Nanobody variants against a bacterial DUF3568 family protein

The surface that the nanobody covered on its target, a bacterial DUF3568 family protein, was mostly helical, with short stretches of strand and loop alongside. It mixed hydrophobic side chains with charged and polar ones. All structures and binding outcomes described here were predicted by computation, and none came from an assay.

Target sequence: MPGIRDTVTSRYERPMDQVLNSAREVLSRTGTLTGDDVVNNAVSAKIDNRNVWVTVAEVEPLVTEVKVRVRSSRGTGDQAMAAEIDKQIALGLVVTP

Starting nanobody: QVQLVESGGGMVQPGGSLRLSCAASGFTFGDYFMSWVRRAPGKGPEWVSSISEDGGLTLYADSVKGRFTISRDNAKNTLYLQMNSLKPEDTALYYCAKLNSEGGVTRADWGQGTQVTVSS

Predicted complex (target, then binder):
């Protein structure tokens, strides 16, 4: 049956640094960054009393996997918001070079 | 054939309000996340706001949070952006965007945009 209800995973045919930059832009424009780890390809932020973590990884040449996790301040998962942030990252790839 | 037609732009003074509309056709509107993106003169595109398929979740760029409200009416296939407390920095061509993702390839469909000009 369903797995973790706080995470959305997607794959994009884009270089990993482009995807990470889009994630950083999304999180910094919608909230306050709480972490920006270029070594581990992760960014995190607080948005409207929710904690957001994004990690990216190259899974094939020019294919990047994105994991978005969202939890409320009480620790409750928010997969719907994770899906929204994932779509924002995707939009950033087509509107930002 | 996907069509997105933005309207409702115009000239206003600082502090004014406008409501933008985006009429959608050629796809099942209620199945798609929708966004507003703007392009100021001489600048690249800047994301403004997004709304989930059923309208239950909205997100805003910090520069517009508290001033702009995105909404949708899936029965009328229309996306809206209510813009209050407008500033000269909001001057831009505003686009309605439909995000598509297929097989890992991400594309967006755009309208032609509606111009918003905020000046004294």

Residues are numbered sequentially along each chain, not by an antibody scheme. Each round made one mutation in the working design, meaning the best nanobody up to that point, and was compared with it.

Round 1. Relative to the starting design, R107T in CDR3 made the predicted interaction stronger. With arginine, the nanobody could not be placed reliably on the target; with threonine, it took a defined position in which T107 grazed target V94. So light a contact suggested that the benefit lay in removing a long, charged side chain beside a hydrophobic spot. R107T was carried forward.

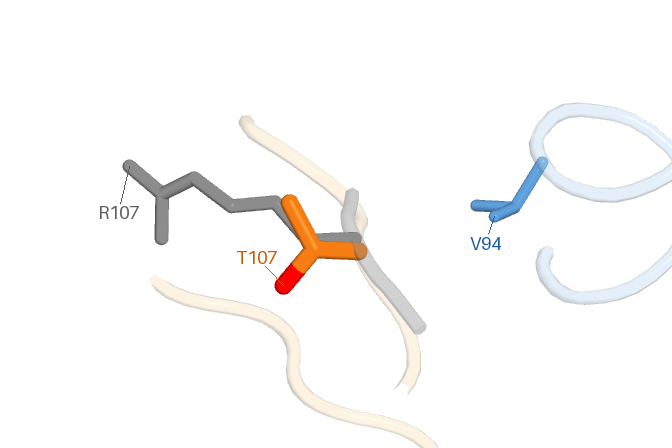
R107T beside target V94, with the old side chain gray, the new one orange and the target's residues blue. In every panel, a dashed line is a polar contact in that particular model; the text counts only contacts that most of the models share.

Round 2. With L59N in CDR2, the modelled interaction was undermined. L59 had rested lightly against target I47, M81, E84, I85 and Q88, whereas the variant had no dependable binding mode. A polar amide probably suited this partly hydrophobic patch poorly. Leucine stayed.

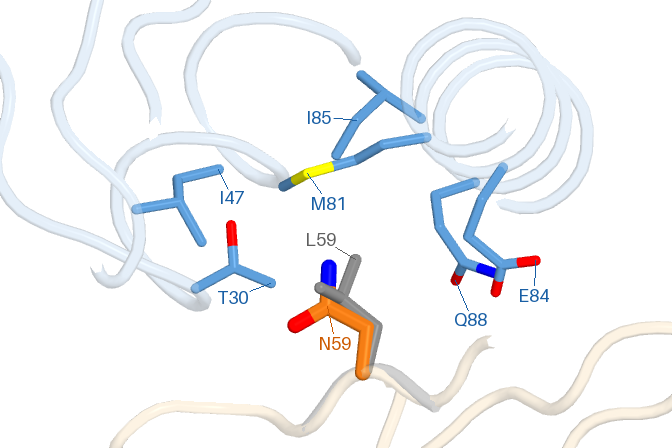
L59N laid onto the earlier design's pose, among target T30, I47, M81, E84, I85 and Q88.

Round 3. Variant T107S had a predicted affinity about level with the working design. Serine brushed target V94 as threonine had. Next door, binder T106 gave up its packing on V94, settled against target Y12 and hydrogen bonded to target R14, changes that may have offset one another. T107 was retained.

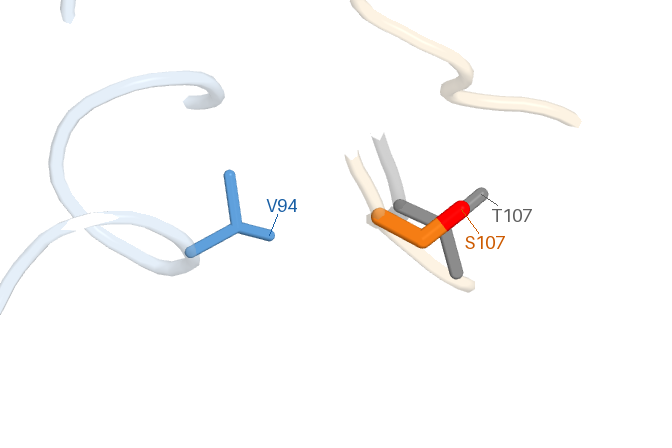
T107S next to target V94.

Round 4. L59V, compared with the working design, produced looser predicted binding. Leucine's light contacts around target M81 and I85 gave way to an uncertain placement of the whole nanobody. Valine is hydrophobic but shorter and branched nearer the backbone, so reach and shape appeared to matter too. The mutation was dropped.

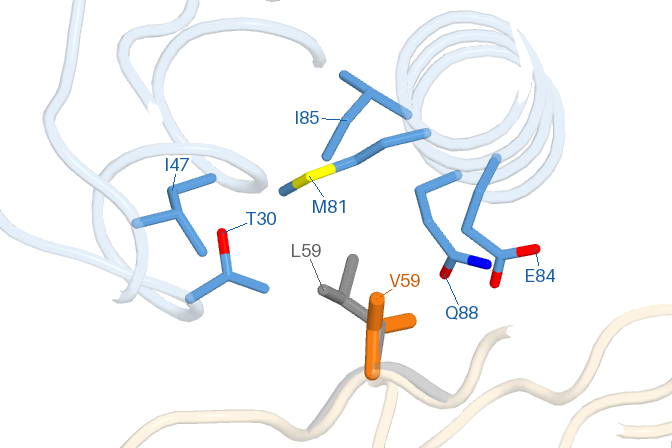
L59V overlaid on the earlier design's pose, with target T30, I47, M81, E84, I85 and Q88.

Round 5. G104H in CDR3 made the computed interaction neither stronger nor weaker. Glycine had formed a backbone-to-backbone hydrogen bond with target E13. Histidine kept it and added packing against target R11, Y12 and E13, but the extra contact brought no evident benefit. Glycine remained.

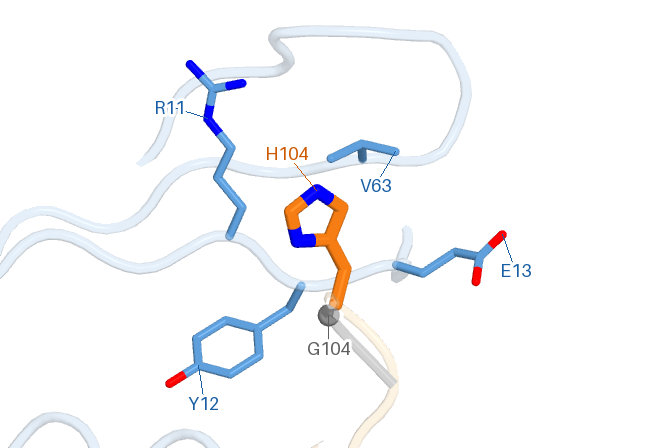
G104H near target R11, Y12, E13 and V63.

Round 6. With S52L in CDR2, the predicted interaction was essentially undisturbed. Serine had only skimmed target E84, and leucine pressed against it more fully. However, the hydrogen bond from binder framework residue W47 to target Q88 disappeared, possibly cancelling the gain. The working design kept S52.

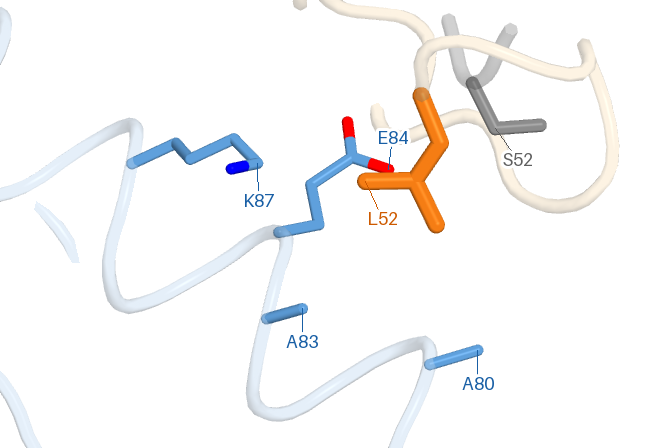
S52L with target A80, A83, E84 and K87.

Round 7. Variant S35R in CDR1 had lower predicted affinity than the working design. Serine had lain just within reach of target Q88 and L91, and with arginine no trustworthy complex emerged. There was probably too little room for a long, charged side chain, and S35 stayed.

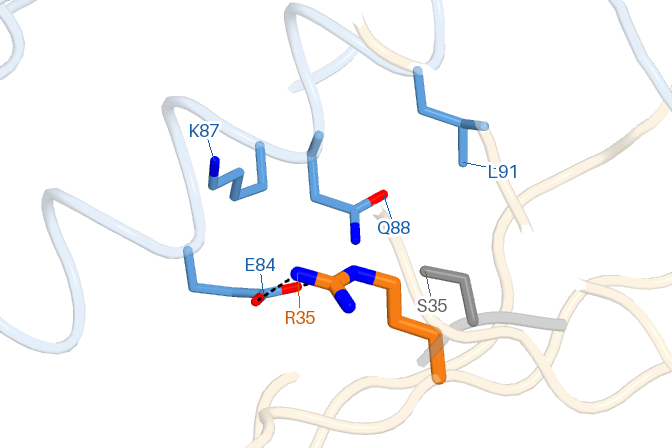
S35R with target E84, K87, Q88 and L91.

Round 8. G104Q produced much looser modelled binding than the working design and was discarded. Glycine had bonded to the backbone of target E13, but the variant could not be positioned reliably. Because histidine had been tolerated, a simple need for glycine did not fit, and the contacts left the loss unexplained.

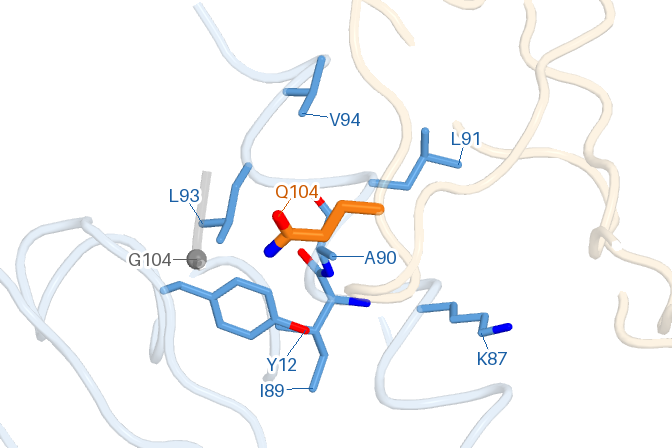
G104Q laid onto the earlier design's pose, with target residues including Y12, K87, A90, L91 and V94.

Round 9. Relative to the working design, L59K made the predicted interaction far weaker. Where leucine had touched target I47, M81 and I85, lysine left no well-defined complex. Placing a charge among these nonpolar residues was probably costly, even with acidic target E84 nearby. Leucine was kept.

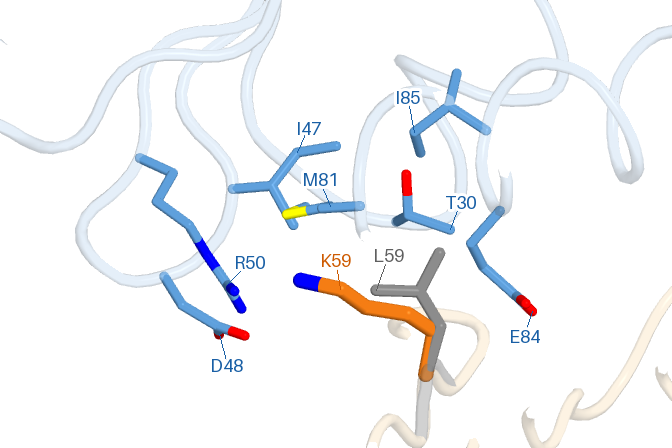
L59K overlaid on the earlier design's pose, with target residues including I47, D48, M81, E84 and I85.

Round 10. Due to T106P in CDR3, the computed interaction was reinforced. Threonine had lain against target A90 and V94, while proline nestled against Y12, A90 and L93. Binder L59 also gained packing on target Q88, and binder V105 on target E13. The nonpolar ring likely suited this hydrophobic patch, and its restricted backbone may have steadied the loop. T106P joined the working design.

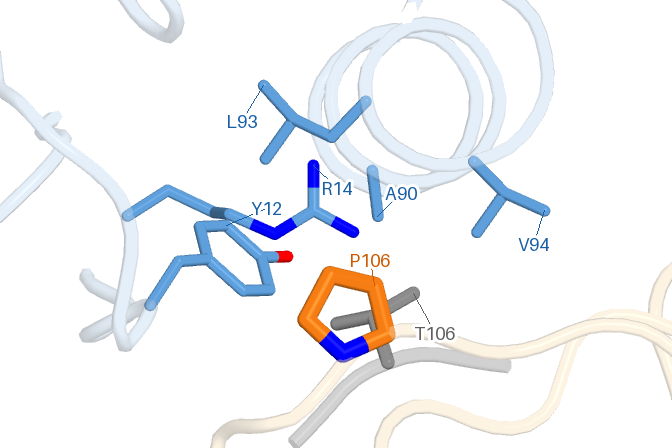
T106P among target Y12, R14, A90, L93 and V94.

Round 11. Variant A108E in CDR3 showed a large decrease in predicted affinity. Alanine's methyl group had sat against target V94, and with glutamate the binding mode became uncertain. A larger, charged group was presumably hard to accommodate at this nonpolar contact. A108 remained.

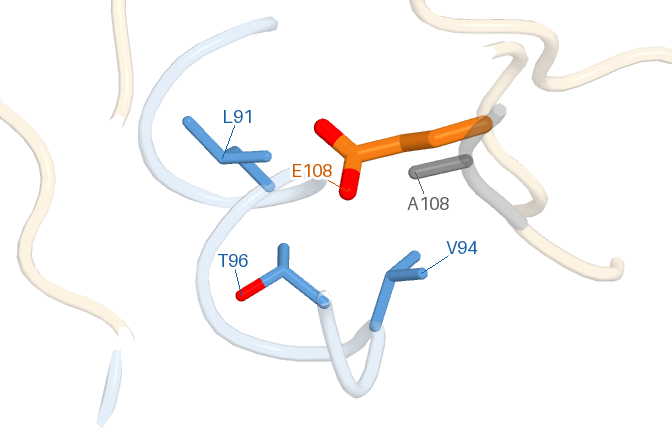
A108E near target L91, V94 and T96.

Round 12. G104Y, compared with the working design, produced roughly equivalent predicted binding. Tyrosine preserved the backbone hydrogen bond to target E13 and lay across target R11, Y12, E13 and V63, while binder L59 lost its packing on target Q88. As with histidine, covering more surface gave no clear advantage, and glycine stayed.

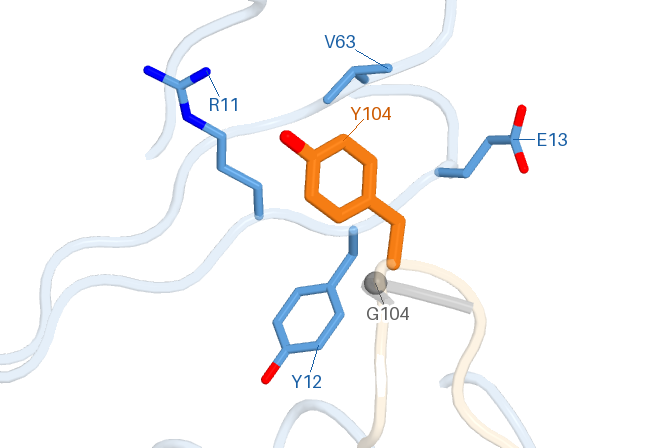
G104Y beside target R11, Y12, E13 and V63.

Round 13. L57T in CDR2 made the modelled interaction far stronger. Leucine had contacted target M81 and E84, and threonine kept only E84. Elsewhere, binder S35 gained a hydrogen bond to target Q88, and binder S52 gained packing and a backbone hydrogen bond with E84, although binder L59 lost packing on Q88. The smaller residue may have let its neighbours seat more closely on the helix. L57T was carried forward.

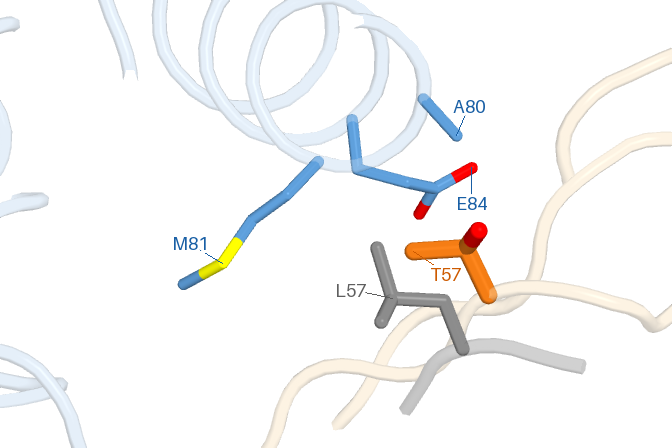
L57T with target A80, M81 and E84.

Round 14. Due to L59F, the predicted interaction was badly undermined. Phenylalanine kept leucine's contacts with target M81, E84 and I85 and added Q88. Yet binder S35 lost its hydrogen bond to Q88, and binder S52 lost both its bond and its packing with E84. The bulky ring may have propped the surfaces apart. L59 was retained.

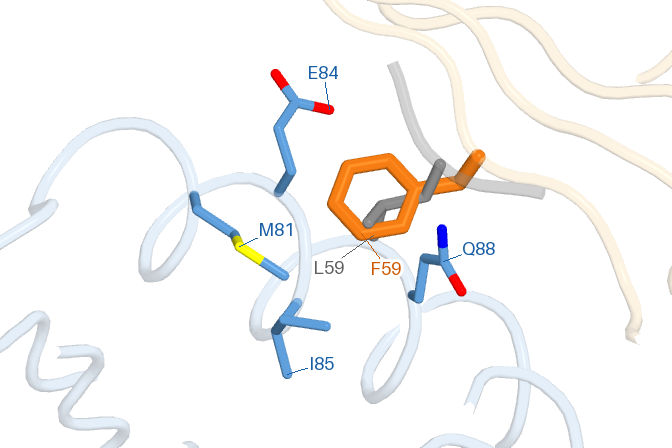
L59F among target M81, E84, I85 and Q88.

Round 15. Variant T57I had decreased computed affinity relative to the working design. Isoleucine reached target A80 as well as E84, but the hydrogen bond from binder S35 to target Q88 was lost. Both residues branch at the same carbon, so threonine's advantage probably came from its smaller size or its hydroxyl. T57 stayed.

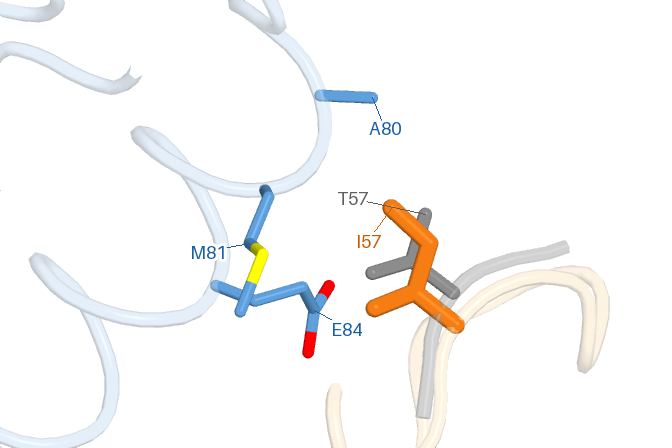
T57I near target A80, M81 and E84.

Round 16. V105K in CDR3 produced about the same predicted binding as the working design. Lysine leaned on target E13 as valine had, without gaining a salt bridge. Binder S52 lost its packing on target E84, and binder E53 its salt bridge with target K87. The contacts did not explain why these losses cost so little. Valine was kept.

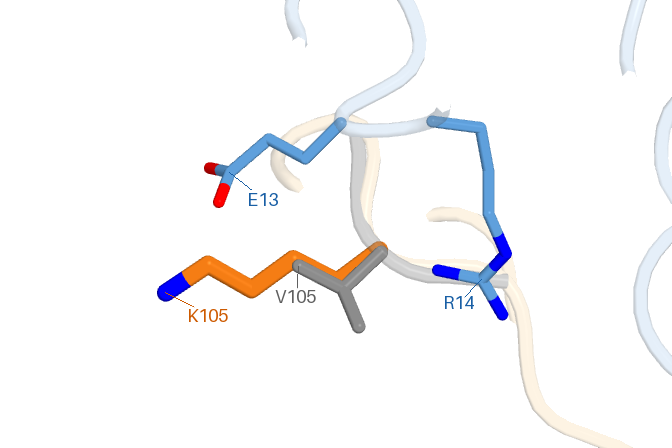
V105K beside target E13 and R14.

Round 17. Relative to the working design, S101I in CDR3 made the predicted interaction stronger. Serine had scarcely reached target Y12, whereas isoleucine packed against it. A larger hydrophobic side chain likely covered the aromatic ring more effectively. S101I was adopted.

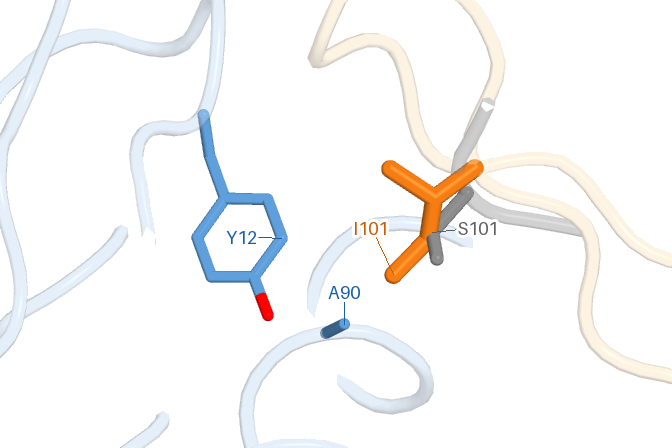
S101I with target Y12 and A90.

Round 18. With T57H, the modelled interaction was undermined. Histidine added target A80 to threonine's contact with E84, and a like-charge approach between binder E53 and target E84 disappeared. Both changes looked helpful, so the contacts did not account for the result, though it fitted a preference for a small residue here. T57 remained.

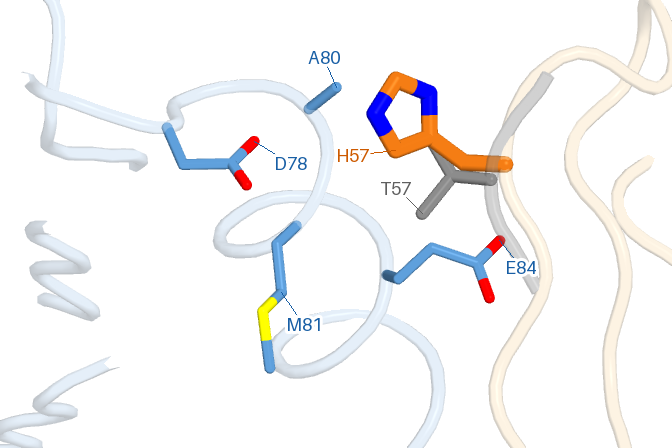
T57H among target D78, A80, M81 and E84.

The best design overall was L57T+S101I+T106P+R107T. Its predicted binding was far better than that of the starting nanobody, and its interface was modelled with confidence.

Final nanobody: QVQLVESGGGMVQPGGSLRLSCAASGFTFGDYFMSWVRRAPGKGPEWVSSISEDGGTTLYADSVKGRFTISRDNAKNTLYLQMNSLKPEDTALYYCAKLNIEGGVPTADWGQGTQVTVSS

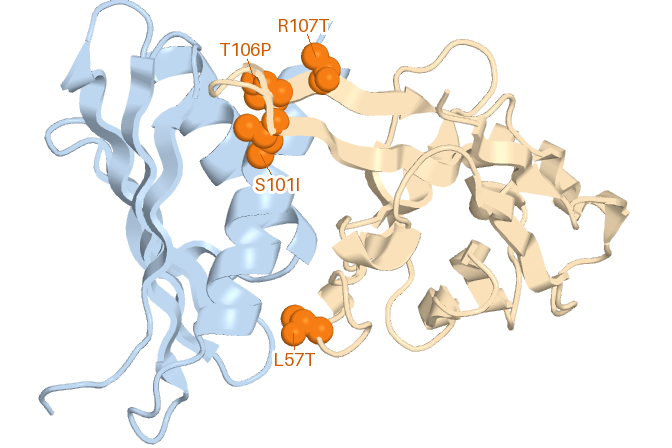
The whole final complex, with the target pale blue, the binder pale orange and the side chains that differ from the start as orange spheres.

Taken together, the predictions favored a binder that fitted closely around target E84, K87 and Q88. In the final model, binder F33 lay against all three, W47 and S50 hydrogen bonded to Q88, S50 and S52 bonded to E84, and E53 formed a salt bridge with K87. The binder's framework extended the site, with D62 bonding to the backbone of target R29 and K65 pairing with target D48. Near these polar contacts, fit appeared to matter more than added bulk. Binder position 57 favored small, polar threonine over leucine, isoleucine or histidine, and position 59 favored leucine over shorter, polar, charged or aromatic replacements.

In CDR3, the predictions favored nonpolar side chains against the target's hydrophobic patch: binder I101 on target Y12, P106 on Y12, A90 and L93, and A108 on V94. Binder L99, which was never varied, covered target K87, A90 and L91. Position 107 suited a small residue, either threonine or serine. Position 104 supplied a backbone hydrogen bond to target E13 with glycine, histidine or tyrosine, and position 105 accepted valine or lysine. The predictions argued against glutamine at binder position 104, extra bulk at 57 or 59, and the charged residues tried at 35, 59, 107 and 108.